# A nanobody against a LeuA allosteric domain

The target was the allosteric (dimerisation) domain-containing protein of the LeuA family, the 2-isopropylmalate synthases, from a Chloroflexota bacterium. Its site combined helical surface with neighboring loops, which offered exposed backbone as well as side chains.

Target sequence: MYSSAVASFELLAGRSLDGYVAPLGLEYFLIVERRRPTEVDDETEMQAEAMVKVRVGETLSQTAADGNGPVSALDAAVRRALLESFPDLDRVHLVDYKVRIINPDGGADAAVRVLIESSDGVHLWRTVGASTDVVEASWLALQDAYEYWIMRWGGI

Starting nanobody: EVQLVESGGGLVQPGGSLRLSCVGSGRYFSNYVMGWYRQAPGQEPEFLARINGLGDSEYADSVKGRFTISRDLAKSTVYLQMDYLKPEDTAVYYCNAKLPGTSKEAWGQGTQVTVSS

A model of the two together, with the target as the first chain:
């Protein structure tokens, strides 16, 4: 378990250092997912939309994006917000996404673990998020993915 | 803007040691990749070492094993410990800060290091 999300554990250690300041912070996100029984076969019908508000240093950005599902839309909106402050982040992309139940006795309220693998074309790293809400677990893993890249490699 | 002030330079005999310090301004110091460079008269600037906000460090081959970079995030300070100094190490040493994912960069004014018998 620990070996597959080393980046999240390095961030945990880094965040405990006196004087560490996170390079980004989520103010909020809103996701709307639409599934319609009378789906029309055209390219204008969206399945998920996300709106995010992200703080980067002193700057607050609010952006929106569409996606094939809620996590895709969230990632796209977050990326749009971060690229204003971190242009080189356009190299980063998701290469794997896994969800695992970690408390099956909870039924619909069971906690889930999301594992994200990311790449910038040169490096690979894995981050993890956990929550009873899979979108929140995904956000935590995504936040770690972007924070790790910024802190570890983004300055060359 | 991040502002950087180097200190700790001076005259030292061959084989001696010096510790350079660089104090940075700003609450986002931990987000910067900090580095040390040097420039002798008539030469191009030379990269020596860098350290990111997570503590990972990298060294030029010319100084690996003799120089050590470190930082104290709480004091907004980065250090360069220089051991087994040689006359060839004589130069002005510059502190550099680069904000990851951007082209933003800051330089200190430099501190003179002279290695002479």
């Amino acid at each position: 378990m620990y070996s597959s999300a080393v980046a999240s554990f390095e961030l945990l250690a880094g965040r405990s250092l006196d004087g560490y300041v996170a390079p980004l912070g989520l103010e909020y996100f809103l996701i709307v997912e639409r599934r319609r029984p009378t789906e029309v076969d055209d390219e204008t019908e969206m399945q998920a939309e996300a709106m995010v508000k992200v703080r980067v240093g002193e700057t607050l950005s609010q952006t929106a994006a569409d996606g094939n599902g809620p996590v895709s839309a969230l990632d796209a909106a977050v990326r749009r917000a971060l690229l204003e402050s971190f242009p080189d982040l356009d190299r980063v992309h998701l290469v794997d996404y896994k969800v695992r139940i970690i408390n099956p006795d909870g039924g619909a309220d069971a906690a889930v673990r999301v594992l994200i693998e990311s790449s910038d074309g040169v490096h690979l790293w894995r981050t993890v998020g956990a929550s009873t809400d899979v979108v929140e677990a995904s956000w935590l893993a995504l936040q770690d993915a972007y924070e790790y890249w910024i802190m570890r490699w983004g300055g060359i | 803007e991040v502002q950087l002030v180097e200190s700790g330079g001076g005259l030292v005999q061959p084989g001696g040691s010096l510790r350079l310090s660089c104090v940075g301004s700003g609450r986002y110091f931990s987000n910067y990749v900090m580095g040390w460079y040097r420039q002798a008269p008539g030469q191009e600037p030379e990269f020596l070492a860098r350290i990111n906000g997570l503590g990972d460090s990298e060294y030029a081959d010319s100084v690996k094993g003799r120089f050590t970079i470190s930082r104290d995030l709480a004091k907004s300070t980065v250090y360069l410990q220089m051991d087994y100094l040689k006359p060839e190490d004589t130069a002005v040493y510059y502190c550099n800060a680069k904000l990851p994912g951007t082209s933003k960069e800051a330089w200190g004014q430099g501190t003179q290091v002279t290695v002479s018998s």

Numbering runs sequentially along each chain, not by an antibody scheme. Structures and outcomes alike were computed, not measured: each binding change reflects how a model judged the predicted interface. Every mutant carried one binder edit and was compared with the working design, the best so far.

## Around the antigen-binding loops

We began with Gly101 to Asp in CDR3, where glycine made backbone hydrogen bonds with the target's Asp88 and Gly154. The mutant ranked lower. Aspartate rested against the target's Pro87 without those bonds, perhaps because a side chain disturbed the close approach.

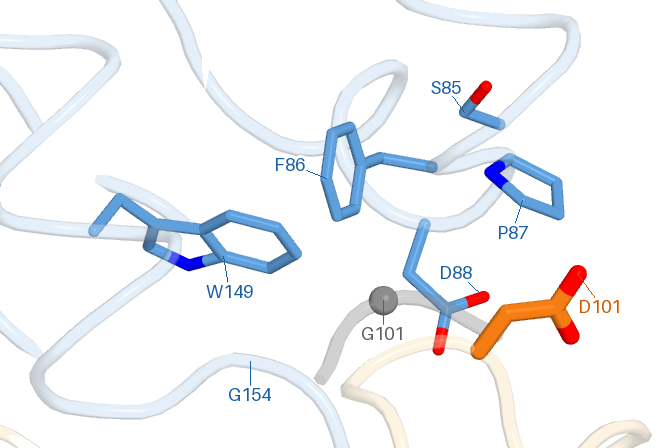
Gly101 to Asp near the target's Asp88 and Gly154, with the old side chain gray, the new one orange and target residues blue. Throughout, dashed lines are the polar contacts of just the one model drawn; a bond that most other predictions lack is treated as absent in the text.

In CDR1, Asn31 bonded to the target's Val21 backbone and touched Pro23. Changing it to Leu was predicted to be strongly deleterious. No reliable pose emerged, so the cause stayed uncertain, though leucine may have fitted poorly.

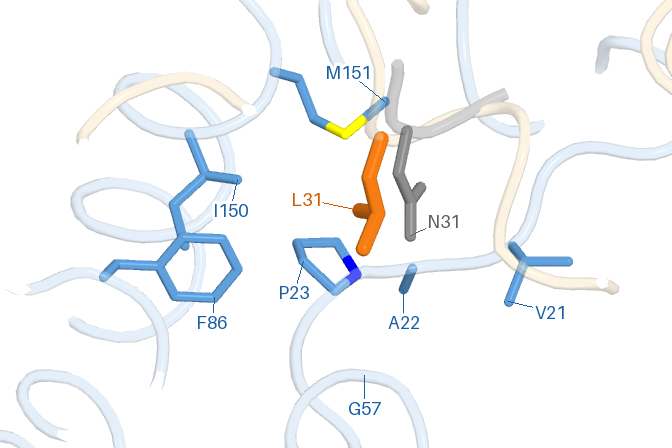
Asn31 to Leu near the target's Val21 and Pro23.

Leu54 to Phe enlarged a CDR2 residue nestled against the target's Tyr148, Met151 and Arg152. This mutant ranked far lower and could not be placed confidently. The ring was possibly too bulky.

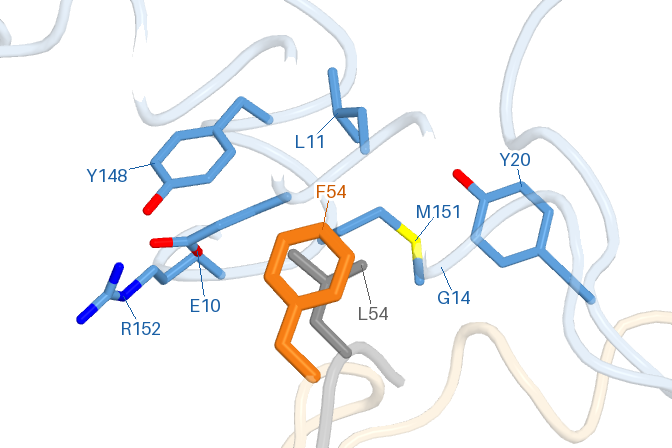
Leu54 to Phe beside the target's Tyr148, Met151 and Arg152.

## CDR1 and the target's loops

Ser30, hydrogen-bonded to the target's Val21 backbone, became Asp. The edit was computed to be highly unfavorable, leaving the pose unresolved. A carboxylate normally cannot donate a hydrogen bond as a hydroxyl can, which may have mattered.

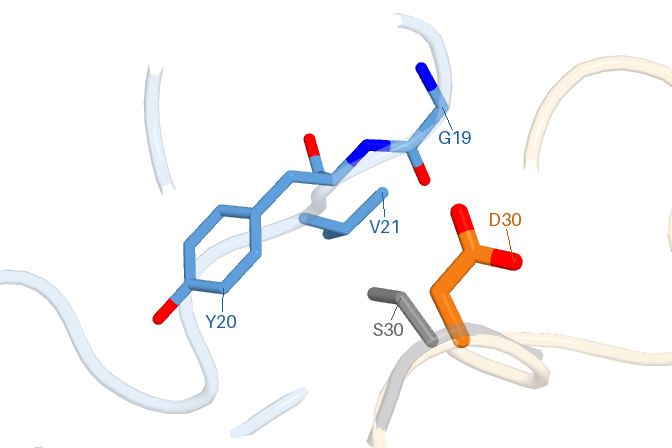
Ser30 to Asp, laid onto the earlier pose, near the target's Tyr20 and Val21.

Tyr28 lay against the target's Val21 and Gly57 and bonded to the Gly57 backbone. With Tyr28 to Val, the design ranked lower. Valine held no lasting contact, probably for lack of reach, and the binder's Asn31 lost its backbone bond too.

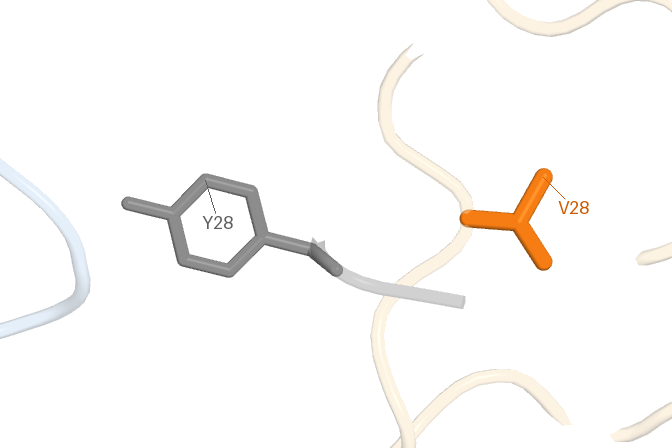
Tyr28 to Val, with the old binder laid onto the new pose and no target residue close enough to draw.

Tyr28 to Gly removed that same side chain altogether and was predicted to be severely deleterious. There was no trustworthy pose, but losing the ring while loosening the loop was a plausible cause.

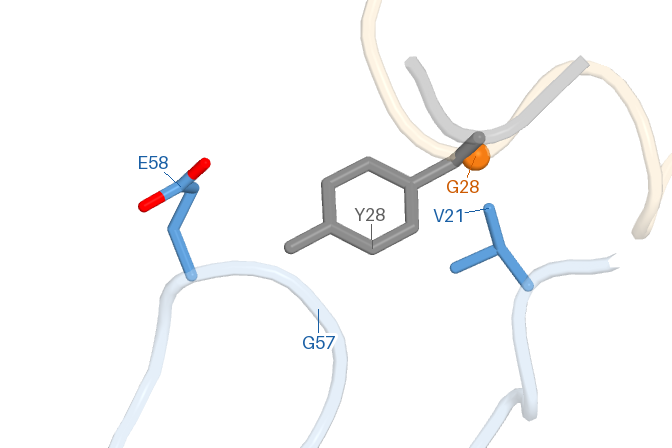
Tyr28 to Gly near the target's Val21, Gly57 and Glu58.

## Around the target's C-terminal helix

Next came Asn52 to Lys in CDR2, where asparagine bonded to the target's Arg152 backbone. The edit was predicted to be beneficial, and this mutant became the working design. Lysine reached the backbone of the target's Ile156, while the binder's Gly53 and Leu54 gained backbone bonds with Met151. The binder's Asp56 also no longer sat near the target's like-charged Glu10. Better seating of the whole loop may have explained the gain.

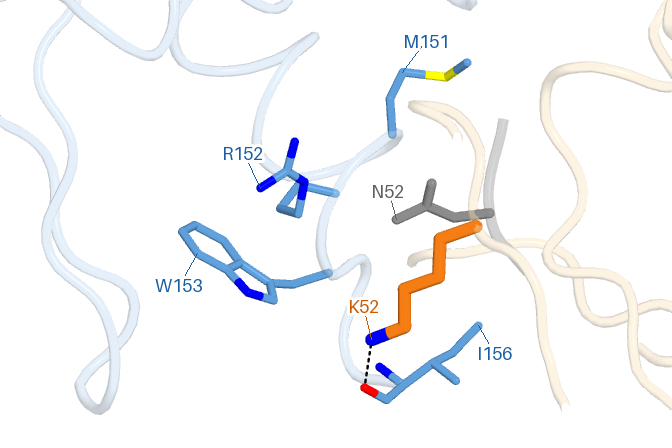
Asn52 to Lys near the target's Met151, Arg152 and Ile156.

On that background we tried Asn31 to Val, at the residue that met the target's Val21 backbone and Pro23. It ranked higher, so the working design now carried both Lys52 and Val31. Valine fitted against the target's Pro23 and Met151, and the binder's Tyr28 gained a bond to the Pro23 backbone. A compact hydrophobe apparently suited this patch better than the longer leucine, although leucine had been tested before Lys52 was present.

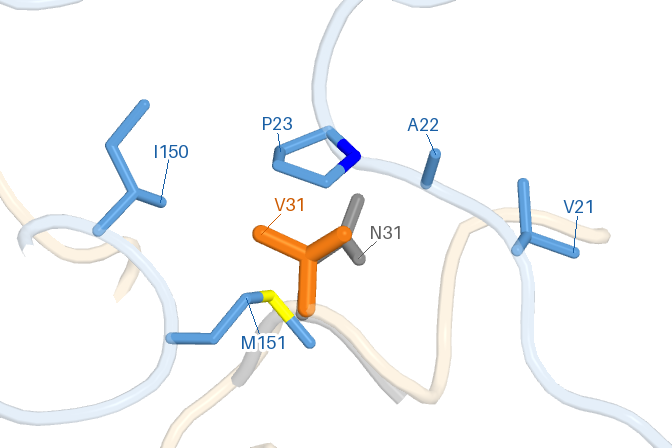
Asn31 to Val near the target's Pro23 and Met151.

Leu54 to Phe then returned. By now leucine touched the target's Leu11, Tyr148, Met151 and Arg152 and shared a backbone bond with Met151. The edit was computed to be unfavorable. Phenylalanine kept those neighbors and added Gly14 but lost the bond, suggesting that its bulk shifted the loop.

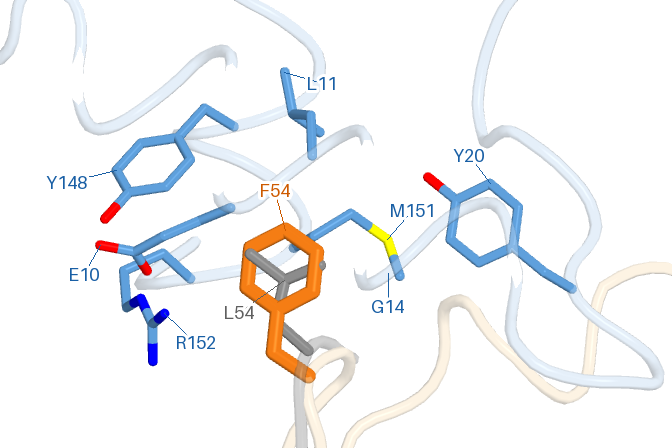
Leu54 to Phe among the target's Leu11, Gly14, Tyr148, Met151 and Arg152.

Lys52 to Ser shortened the side chain that reached the target's Ile156 backbone. The prediction was neutral, and lysine stayed. Serine bonded instead to the target's Met151 and Arg152 backbone, so positive charge seemed dispensable.

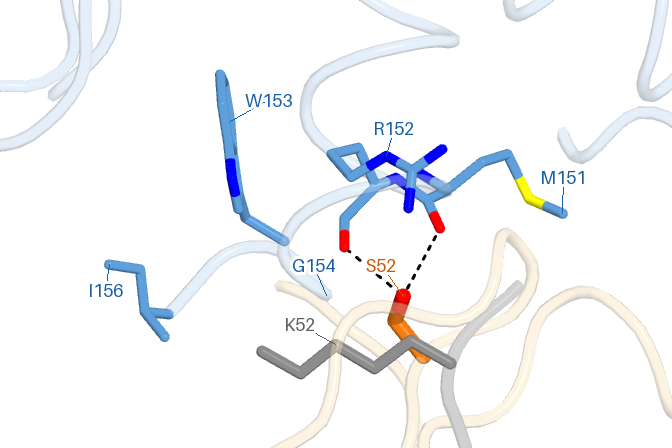
Lys52 to Ser near the target's Met151, Arg152 and Ile156.

In CDR3, Pro100 sat against the target's Ile150 and Gly154. Its replacement with Met ranked much lower. Methionine touched the target's Met151 and Gly155 instead, and the loop probably missed proline's compact shape and rigidity.

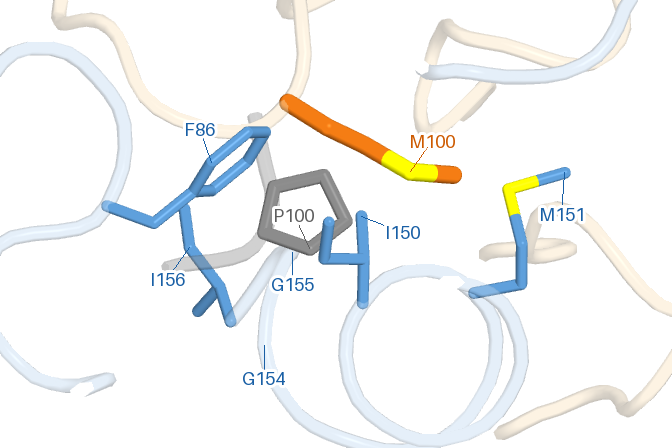
Pro100 to Met near the target's Ile150, Met151, Gly154 and Gly155.

Leu54 to Asp put a charge where leucine met the target's Leu11, Tyr148, Met151 and Arg152. It was predicted to be strongly deleterious, and no convincing pose formed. Despite the nearby arginine, burying a carboxylate in this largely nonpolar pocket was likely costly.

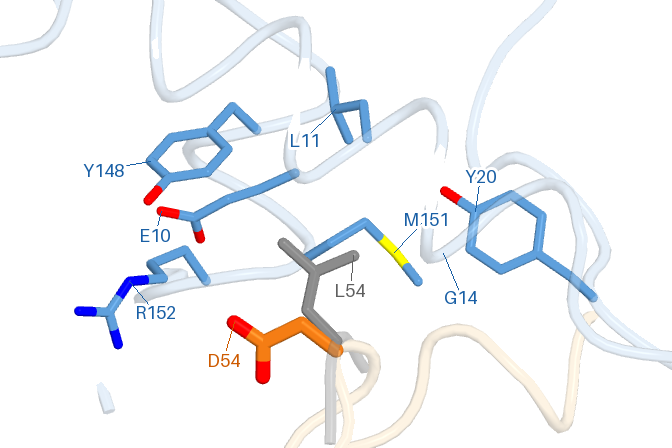
Leu54 to Asp, laid onto the earlier pose, near the target's Leu11, Tyr148, Met151 and Arg152.

## CDR3 and the rim of the site

Thr102, which leaned on the target's Phe86 and Pro87, was changed to Tyr. The result was computed to be very unfavorable. Tyrosine only grazed the target's Glu84 and Ser85, and the binder's Gly101 lost its bond to Asp88, as if the ring had displaced the loop.

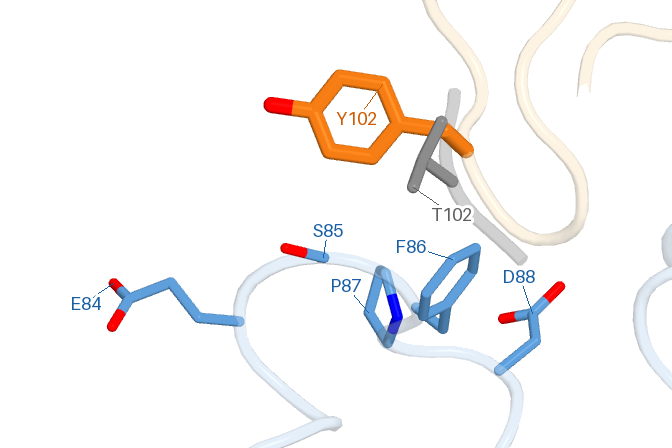
Thr102 to Tyr along the target's Glu84 to Asp88.

Gly101 to Lys revisited the glycine bonded to the target's Asp88 and Gly154 backbone. This mutant ranked far lower, with no dependable pose. Since both charges fared poorly here, limited room or a need for glycine's flexibility seemed likelier than electrostatics.

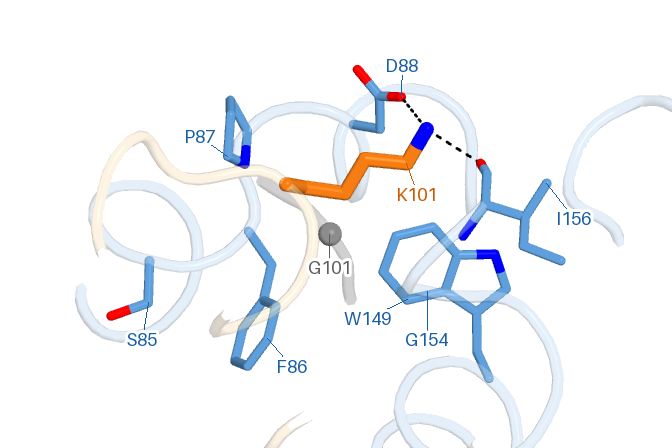
Gly101 to Lys near the target's Asp88 and Gly154.

Back in CDR1, Tyr28 now touched the target's Pro23 and Gly57 and bonded to the Pro23 backbone. Tyr28 to Asn was predicted to be deleterious. Asparagine just brushed the target's Val21 and Gly57, again pointing to size, and a new salt bridge from the binder's Arg27 to the target's Glu58 did not compensate.

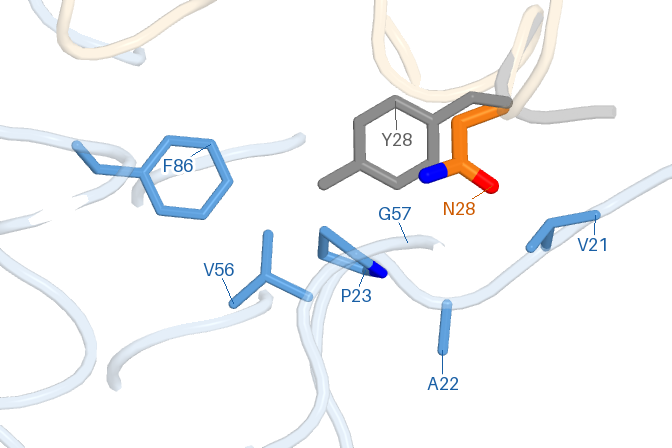
Tyr28 to Asn near the target's Val21, Pro23 and Gly57.

Lys98 to His altered a CDR3 residue resting on the target's Ile156. The two designs ranked about level, and lysine was retained. Histidine kept the contact, which apparently did not require lysine's charge.

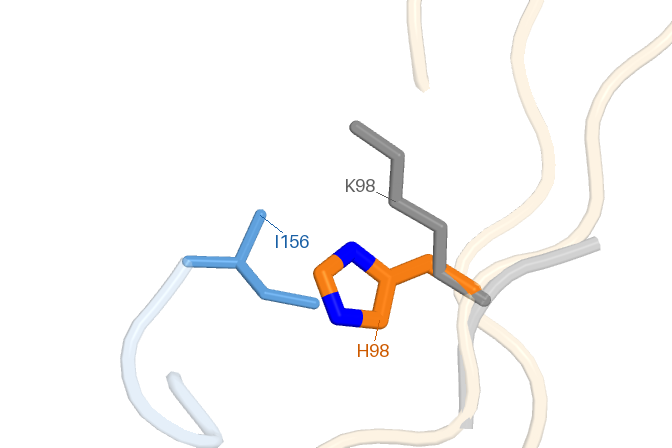
Lys98 to His beside the target's Ile156.

Tyr28 to Trp offered a larger ring where tyrosine met the target's Pro23 and Gly57. It was predicted to be neutral, so tyrosine remained. Tryptophan lay against the target's Val56, Gly57 and Phe86 without the hydrogen bond, suggesting that aromatic bulk mattered more than the hydroxyl.

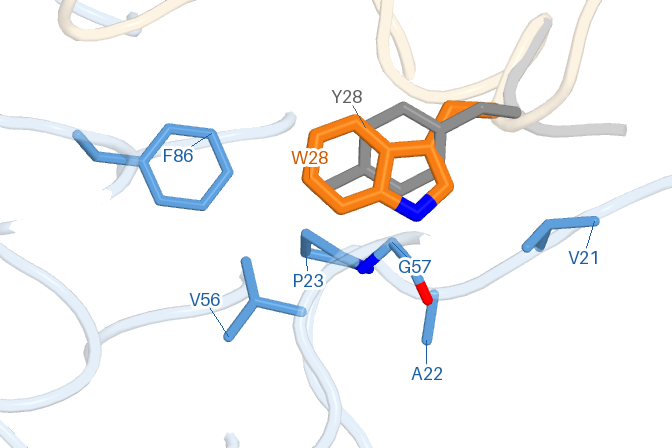
Tyr28 to Trp near the target's Pro23, Val56, Gly57 and Phe86.

## What this target wants

The best design combined Asn52 to Lys with Asn31 to Val. It ranked far higher than the start, with a confidently predicted interface.

Final nanobody: EVQLVESGGGLVQPGGSLRLSCVGSGRYFSVYVMGWYRQAPGQEPEFLARIKGLGDSEYADSVKGRFTISRDLAKSTVYLQMDYLKPEDTAVYYCNAKLPGTSKEAWGQGTQVTVSS

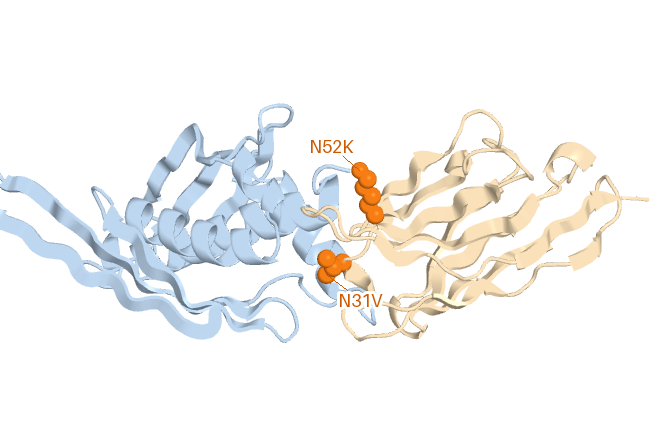
The final complex, with the target pale blue, the binder pale orange and the side chains changed from the start as orange spheres.

The predictions favored close shape matching and hydrogen bonds to the target's backbone. In the binder's CDR1, that meant a large aromatic at 28, serine rather than aspartate at 30, and compact valine at 31 against the target's Pro23 and Met151. In CDR2, they favored lysine or serine at 52, bonding to backbone near the target's C terminus, and leucine in the pocket at 54. In CDR3, they favored keeping Pro100, Gly101 and Thr102, while 98 accepted lysine or histidine. The binder's Asp56 salt bridge to the target's Arg152, and the framework contacts of Leu73 and Ala74, were present but never tested directly.

The computed outcomes argued against small residues at binder position 28, leucine at 31, a ring or negative charge at 54, either charge at 101, and bulkier replacements at 100 or 102.